Substitutions in a minibinder against a Solibacillus transposase family protein

The starting design is a 63-residue minibinder made of two helices joined by a short loop. How it sits on its target, a transposase family protein from Solibacillus, is unclear, because the modelling settles on no reliable placement. The target sequence shown may be just one domain of that protein. All structures and effects on binding here are computed estimates, and none has been measured.

Target sequence: MNYILSELDMELDLEIIHHELTPTEVNLFIESMTVTATCPKCLQISHRKHGQSLRKIRDIPISKKDVYLYIRLNKWYCTNPSCPCKYFTESTRIAPAYQRSTLRATHFYKKAGL

Starting design: SLEEQAEQVKEMFEEFEELAEEAEEEGGEEGREEAEFQAPRFNLFFQLYKAILKQKEEQEEEQ

Co-folded model of the target and the binder:
């Protein structure tokens, strides 16, 4: 069922480059495949990468396994000379939704009977 | 083994599908928030499932 993906118009910029599955853990190593990014200050598009940052995100469990995401996000130069921002890190939808998953994780366990 | 990993990932994918169906049935603001949370995770686990299946296919070709 791909309804959620089509409804959100998900052209995903994140790609798993490596994975590790153990009896208790899912570890996904993820890179951003973006080739441009929009500066959050001036809204101009940048084509110049500055570097990468690594985020380790502990997600809610699935199938009784702990889930860890290791995401490399690109940093970009803001190339607009009128903008005071020199560089910025691209944002990801997973990070904002991650904060809300706490309520859904609790709800999930309530429906499964504690 | 790759067969055990494929089954584990299939179970994870099936669990995601159930969560997605529940979010669609709820509707409203809570349904939309759940869908926005689940969609990136669903895509990542779908990529994982495809990666496992590809590894299994490659192993079978070497036999």
């Amino acid at each position: 069922m791909n309804y959620i993906l089509s409804e959100l118009d998900m052209e995903l910029d994140l790609e798993i480059i490596h994975h590790e599955l153990t009896p208790t853990e899912v570890n996904l190593f993820i890179e951003s495949m973006t080739v441009t990014a929009t500066c959050p200050k001036c809204l101009q598009i940048s084509h110049r990468k500055h570097g990468q940052s690594l985020r380790k995100i502990r997600d809610i469990p699935i199938s009784k396994k702990d889930v860890y995401l290791y995401i490399r996000l690109n940093k970009w130069y803001c190339t607009n000379p009128s903008c005071p921002c020199k560089y910025f890190t691209e944002s990801t939808r997973i990070a904002p939704a991650y904060q809300r998953s706490t309520l859904r994780a609790t709800h999930f366990y309530k429906k499964a009977g504690l | 083994s790759l067969e055990e990993q494929a089954e584990q990932v299939k179970e994870m994918f099936e669990e995601f599908e159930e969560l997605a169906e529940e979010a669609e049935e709820e509707g409203g603001e809570e349904g939309r928030e759940e869908a926005e949370f689940q969609a990136p995770r669903f895509n990542l686990f779908f990529q994982l499932y495809k990666a496992i299946l590809k590894q299994k296919e490659e192993q079978e070709e070497e036999q």

Each design makes a substitution in the running best, which is at first the starting design, and is compared with it.

Design 1. A39W replaces a small alanine in the binder's second helix with tryptophan. Without a settled pose, A39 has no known partners. The substitution is predicted to leave the stability of the complex about unchanged. The variant is no easier to place, so a large aromatic surface here does not seem enough to anchor the binder.

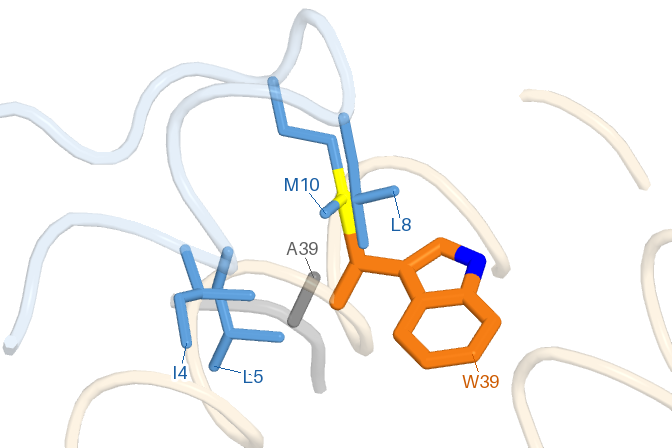
A39W near target I4, L5, L8 and M10, with the old side chain gray, the new one orange and the target's residues blue. In every panel, a dashed line is a polar contact in that particular model; only those that persist from model to model count as bonds in the text.

Design 2. Q47Y puts an aromatic ring in place of a glutamine further along the second helix, again with no contacts that can be assigned. The variant is predicted to be a worse binder than the running best. Its position is also uncertain, which leaves no structural explanation, and Q47 stays.

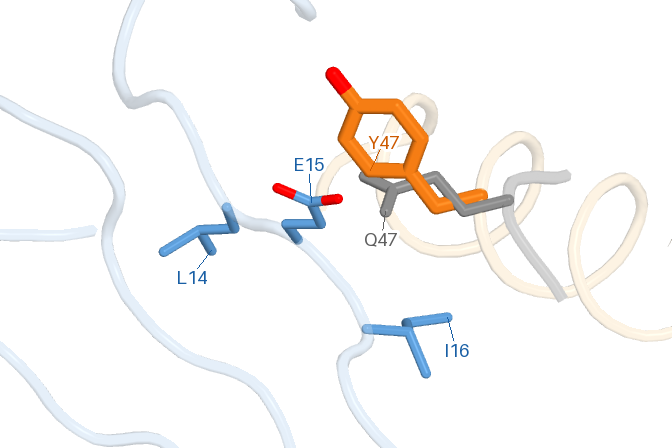
Q47Y, shown with target L14, E15 and I16.

Design 3. E24R reverses a charge near the end of the binder's first helix, where the partners of E24 are unknown. There is reason to expect that it makes binding neither stronger nor weaker. The pose remains unresolved, so this says little about which charge the target prefers, and the glutamate is kept.

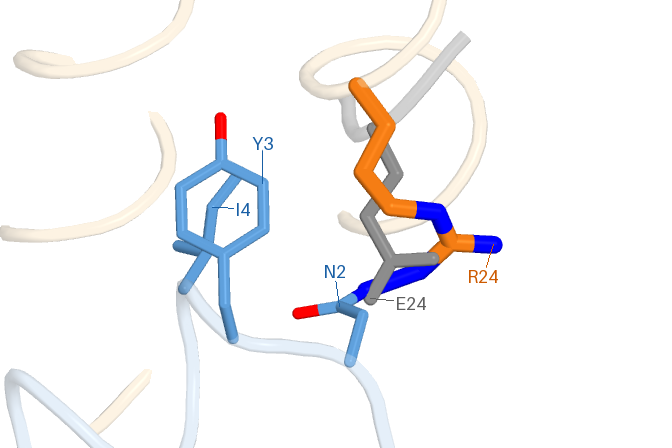
E24R beside target N2, Y3 and I4.

Design 4. F45S trades a phenylalanine in the second helix, whose contacts are likewise undefined, for a small polar serine. With F45S in place, predicted binding is weaker than for the running best. No dependable pose emerges. The loss of a large hydrophobic side chain may matter, but there are no contacts to confirm that.

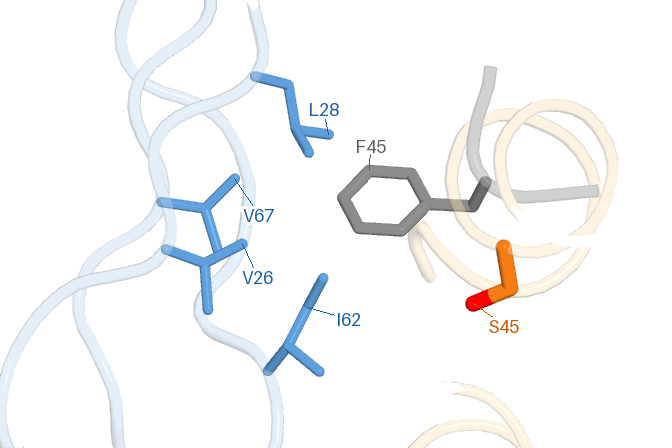
F45S with target V26, L28, I62 and V67.

Design 5. N43K exchanges a short, neutral asparagine in the second helix for a long, positive lysine. N43 has no established contacts. The substitution is predicted to stabilize the complex, and the binder now takes a defined position. K43 hydrogen-bonds to the backbone of target L8 and M10 and lies against L8, M10 and L12. Lysine probably suits this spot because its hydrocarbon stem can meet greasy side chains while its amino group reaches backbone carbonyls. N43K is carried forward as the running best.

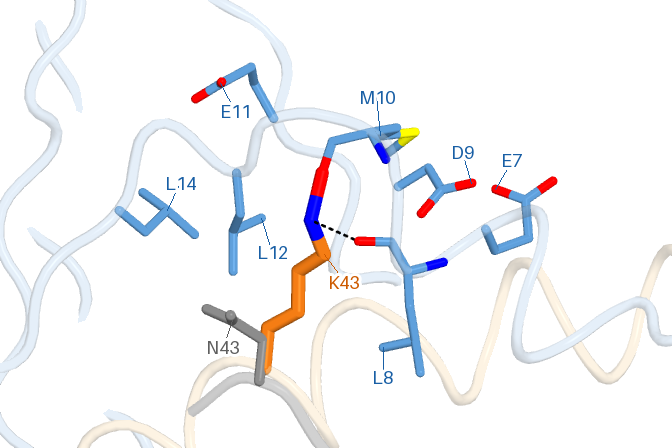
N43K alongside the target stretch from E7 to L12, and L14.

Design 6. G28P stiffens the loop between the binder's helices, where the backbone of G28 hydrogen-bonds to target Y3. The variant is expected to bind about as well as the running best. P28 only grazes Y3, while binder E24 now rests against that ring. The first helix also loses contacts with target L103 and H107. Either these changes offset one another or the lost contacts contribute little, and G28 is retained.

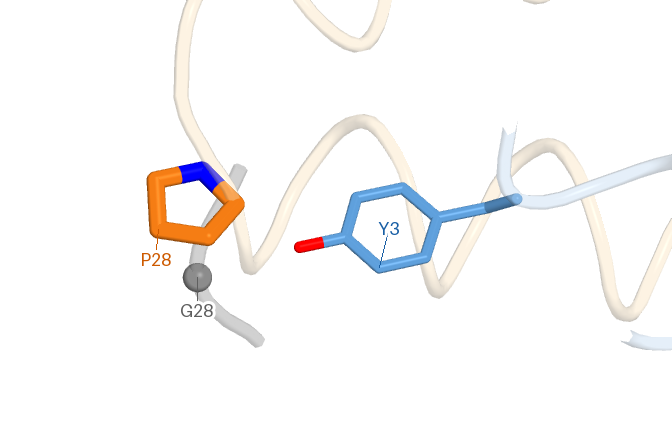
G28P next to target Y3.

Design 7. Q38R introduces a positive charge in the second helix, at a glutamine that leans on target R104. There is reason to expect that it makes binding much weaker. The binder no longer has a reliable pose, so R38 has no assignable contacts. Repulsion between the new arginine and R104 is a plausible cause.

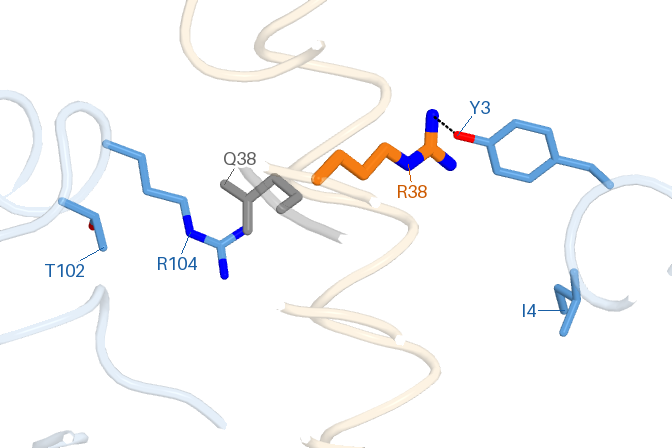
Q38R with target Y3, I4, T102 and R104.

Design 8. Q38Y replaces the same glutamine, the one against target R104, with tyrosine. With Q38Y in place, predicted binding is much stronger than for the running best. The binder shifts, and Y38 packs against target I60. The first helix gives up L103 and H107, while binder Q5 hydrogen-bonds to target H19, and binder E11 and E21 meet target S63 and N2 respectively. A large uncharged ring likely suits the hydrophobic I60, though the gain may belong to the whole new arrangement. The running best is now Q38Y/N43K.

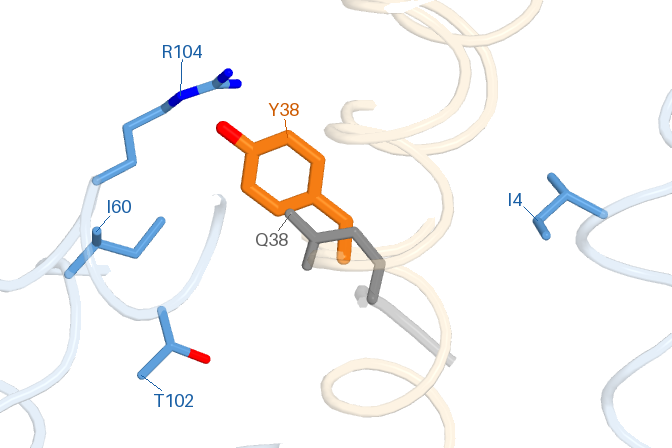
Q38Y with target I4, I60, T102 and R104.

Design 9. L44I swaps one isomer for another in the second helix. L44 nestles among target I16, L28, I30 and I94. The substitution is predicted to destabilize the complex severely. I44 still touches I16 and I94 but no longer reaches L28 or I30, and binder E21 and E24 lose contacts near the target's N terminus. Isoleucine branches closer to the backbone than leucine, so it probably fills this hydrophobic site less well. Equal size and similar chemistry do not guarantee an equal fit.

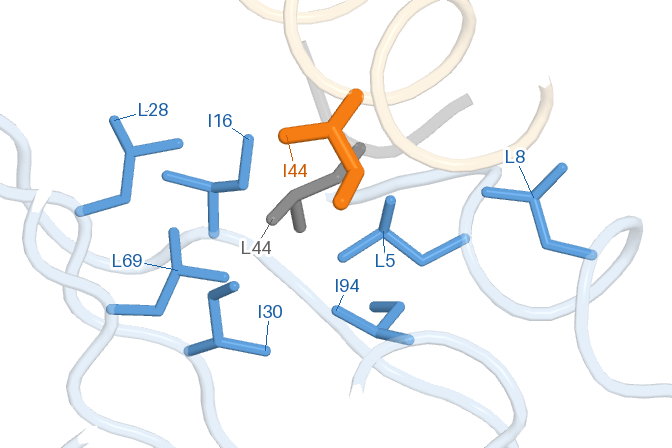
L44I among target L5, L8, I16, L28, I30, L69 and I94.

Design 10. E24L makes a first-helix position hydrophobic. In the current pose, E24 lies against target N2 and I4 and hydrogen-bonds to the backbone of I4. The variant is predicted to be about as good a binder as the running best. L24 keeps only the packing against I4, while binder E17 gains a hydrogen bond to target N2 and the contacts of K43 and L44 adjust. These exchanges seem to balance out, and E24 stays.

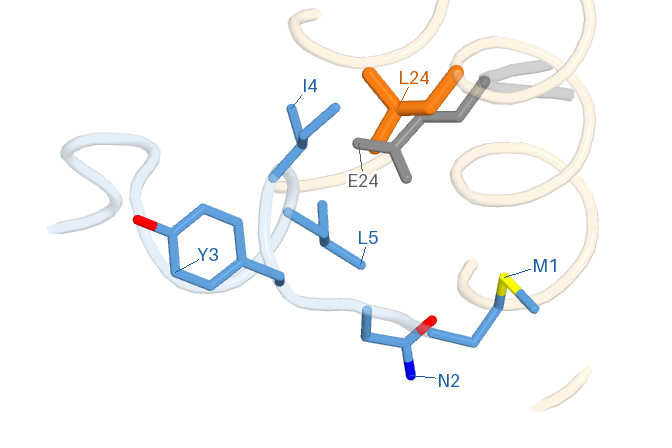
E24L beside the target's N-terminal residues, M1 to L5.

Design 11. Y38N replaces the tyrosine resting on target I60 with asparagine. There is reason to expect that it makes binding much weaker. N38 finds no lasting partner, the pose moves, and the contacts with target H19, S63 and N2 that arrived with Q38Y disappear. A short polar side chain apparently cannot do the ring's job, which supports the idea that Y38 helps hold this orientation.

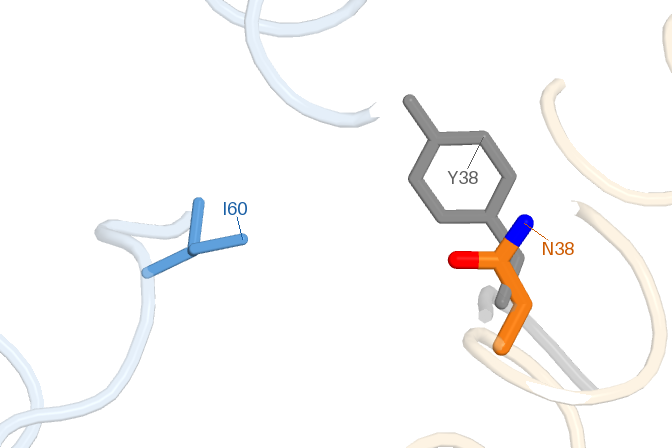
Y38N near target I60.

Design 12. E17P places proline within the first helix, at a glutamate that only brushes target L5. With E17P in place, modelled binding is far weaker than for the running best. P17 packs against target M1 and I4, and the second helix gains some contacts, but binder E11, E21 and E24 each lose one. Proline lacks the backbone hydrogen that a helix uses for bonding, so it may distort the helix that presents these residues.

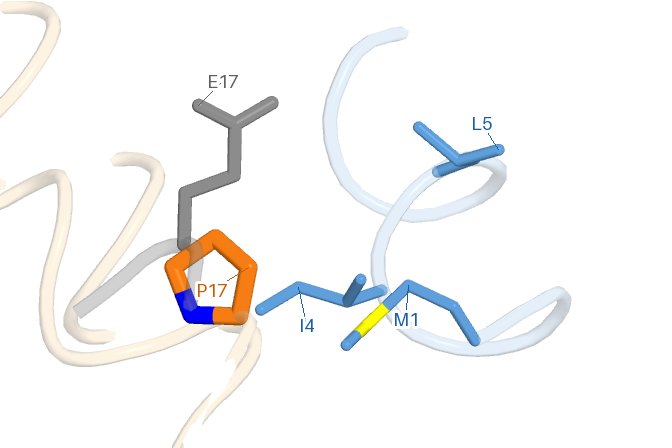
E17P with target M1, I4 and L5.

Design 13. A35Y enlarges a second-helix alanine that sits against target I4. The predicted stability of the complex is essentially unchanged. Y35 makes no persistent contact with the target. Binder E36 gains a salt bridge to target R93, while binder E21 and E24 lose packing near the target's N terminus. The ring appears to find no pocket to fill, and the alanine remains.

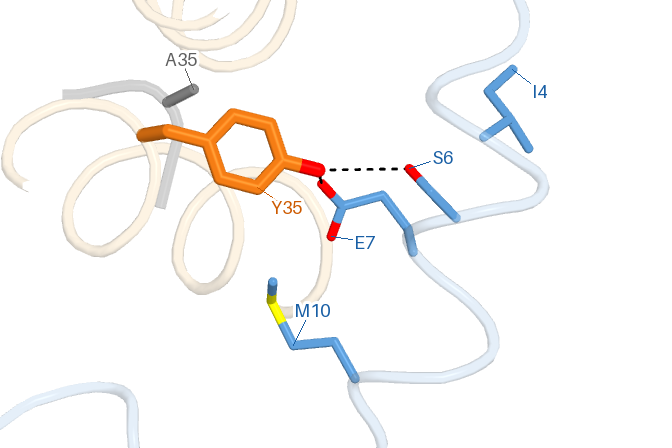
A35Y with target I4, S6, E7 and M10.

Design 14. E11S shortens a first-helix glutamate that packs against target S63 and removes its charge. The variant is expected to bind about as well as the running best. S11 hardly reaches S63, and binder Q8 loses a hydrogen bond to target K65, while binder L44 and F45 pick up target L69 and I62 respectively. The glutamate seems dispensable, but replacing it brings no advantage, so it is kept.

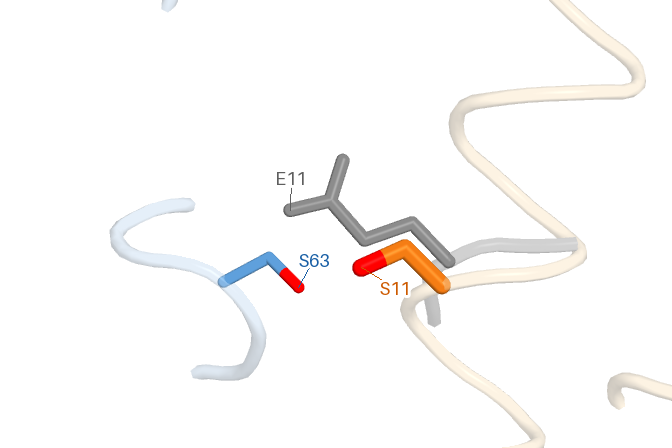
E11S next to target S63.

Design 15. A39V adds a little bulk to the second-helix alanine, which in this pose touches target L8. There is reason to expect that binding is neither stronger nor weaker. V39 touches the same leucine, and binder E21 and E24 lose some packing against target N2 and L5. As with tryptophan earlier, extra size here seems to offer nothing, and A39 stays.

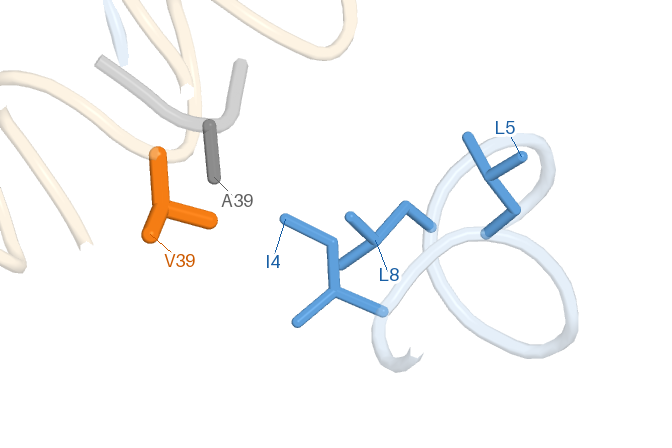
A39V with target I4, L5 and L8.

Design 16. F45Y adds a hydroxyl to the second-helix ring that now packs against target V26 and L28. With F45Y in place, predicted binding is stronger than for the running best. Y45 contacts target L28, I62 and V67 and hydrogen-bonds to D59. The pose shifts, bringing binder Q8, V9 and A20 onto target S63, I62 and L8 respectively, at the cost of hydrogen bonds to H19 and K65. Tyrosine probably succeeds by keeping the ring, which serine lacked, while reaching a polar partner beside the hydrophobic patch. F45Y joins the running best.

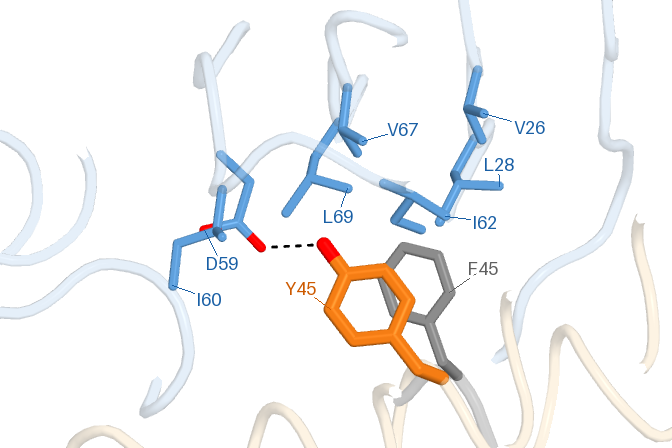
F45Y among target V26, L28, D59, I60, I62, V67 and L69.

Design 17. E24R repeats the earlier charge reversal in a new setting. Binder E24 now packs against target S6 and hydrogen-bonds to both S6 and the backbone of E7. The substitution is predicted to destabilize the complex greatly. R24 forms a salt bridge with target E7 and lies against Y3, but the binder moves. Binder A20 and P40 lose their packing on target L8 and R93, and K43 loses its hydrogen bond to the L8 backbone. The new ion pair probably cannot repay that disruption. The same substitution may have been harmless earlier because there was no settled pose to disturb.

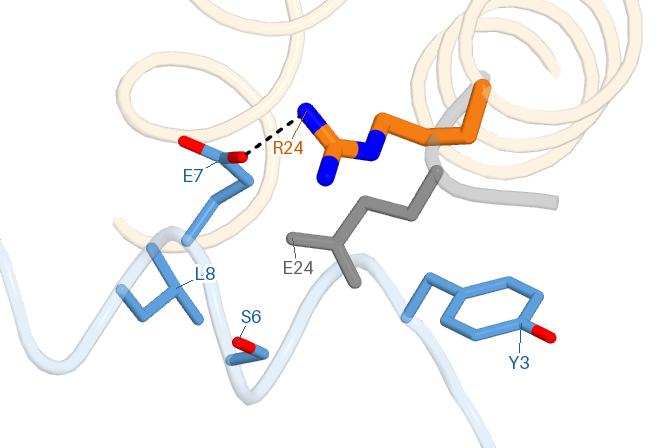
E24R with target Y3, S6, E7 and L8.

The overall best is design 16, Q38Y/N43K/F45Y. It is predicted to bind far better than the starting design, and its interface is modelled with confidence.

Final design: SLEEQAEQVKEMFEEFEELAEEAEEEGGEEGREEAEFYAPRFKLYFQLYKAILKQKEEQEEEQ

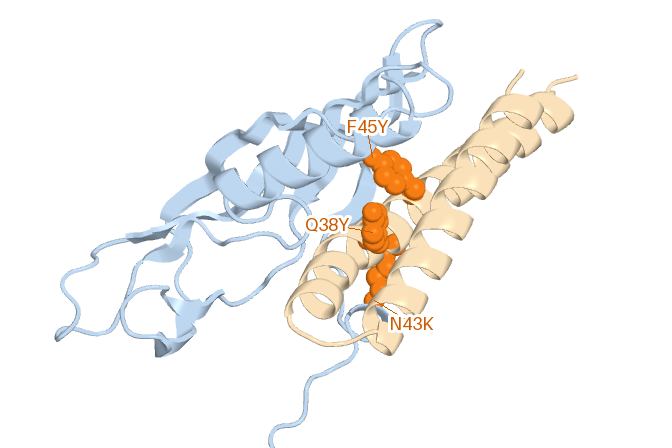
The whole final complex, with the target pale blue, the binder pale orange and the side chains of Q38Y, N43K and F45Y as orange spheres.

For this target, the predictions favor a helix that lays hydrophobic side chains on the strands, with polar groups placed around them. Binder position 44 calls for leucine, which in the final model meets target I16, I30, L69 and I94. Position 45 favors tyrosine, with its ring on target L28, I62 and V67 and a hydrogen bond to D59. Position 43 favors lysine, which reaches the backbone of target L8 and M10. Position 38 favors tyrosine over glutamine, arginine or asparagine, although Y38 has no steady contact in the final pose and its role there is uncertain.

Binder Q47 is worth keeping too, as it ends up hydrogen-bonded to the backbone of target L14 and I16. Binder F16 and F37 cover target I60, V9 and M12 cover I62, and R41 pairs with D59, but none of these was tested by substitution.

The predictions argue against isoleucine at binder position 44, serine at 45, tyrosine at 47, a positive or short polar residue at 38, and proline at 17 within the first helix. They also disfavor arginine at 24 once that glutamate is bonded to target S6 and E7. Added bulk at 35 or 39 and the substitutions tried at 11 and 28 bring no predicted gain.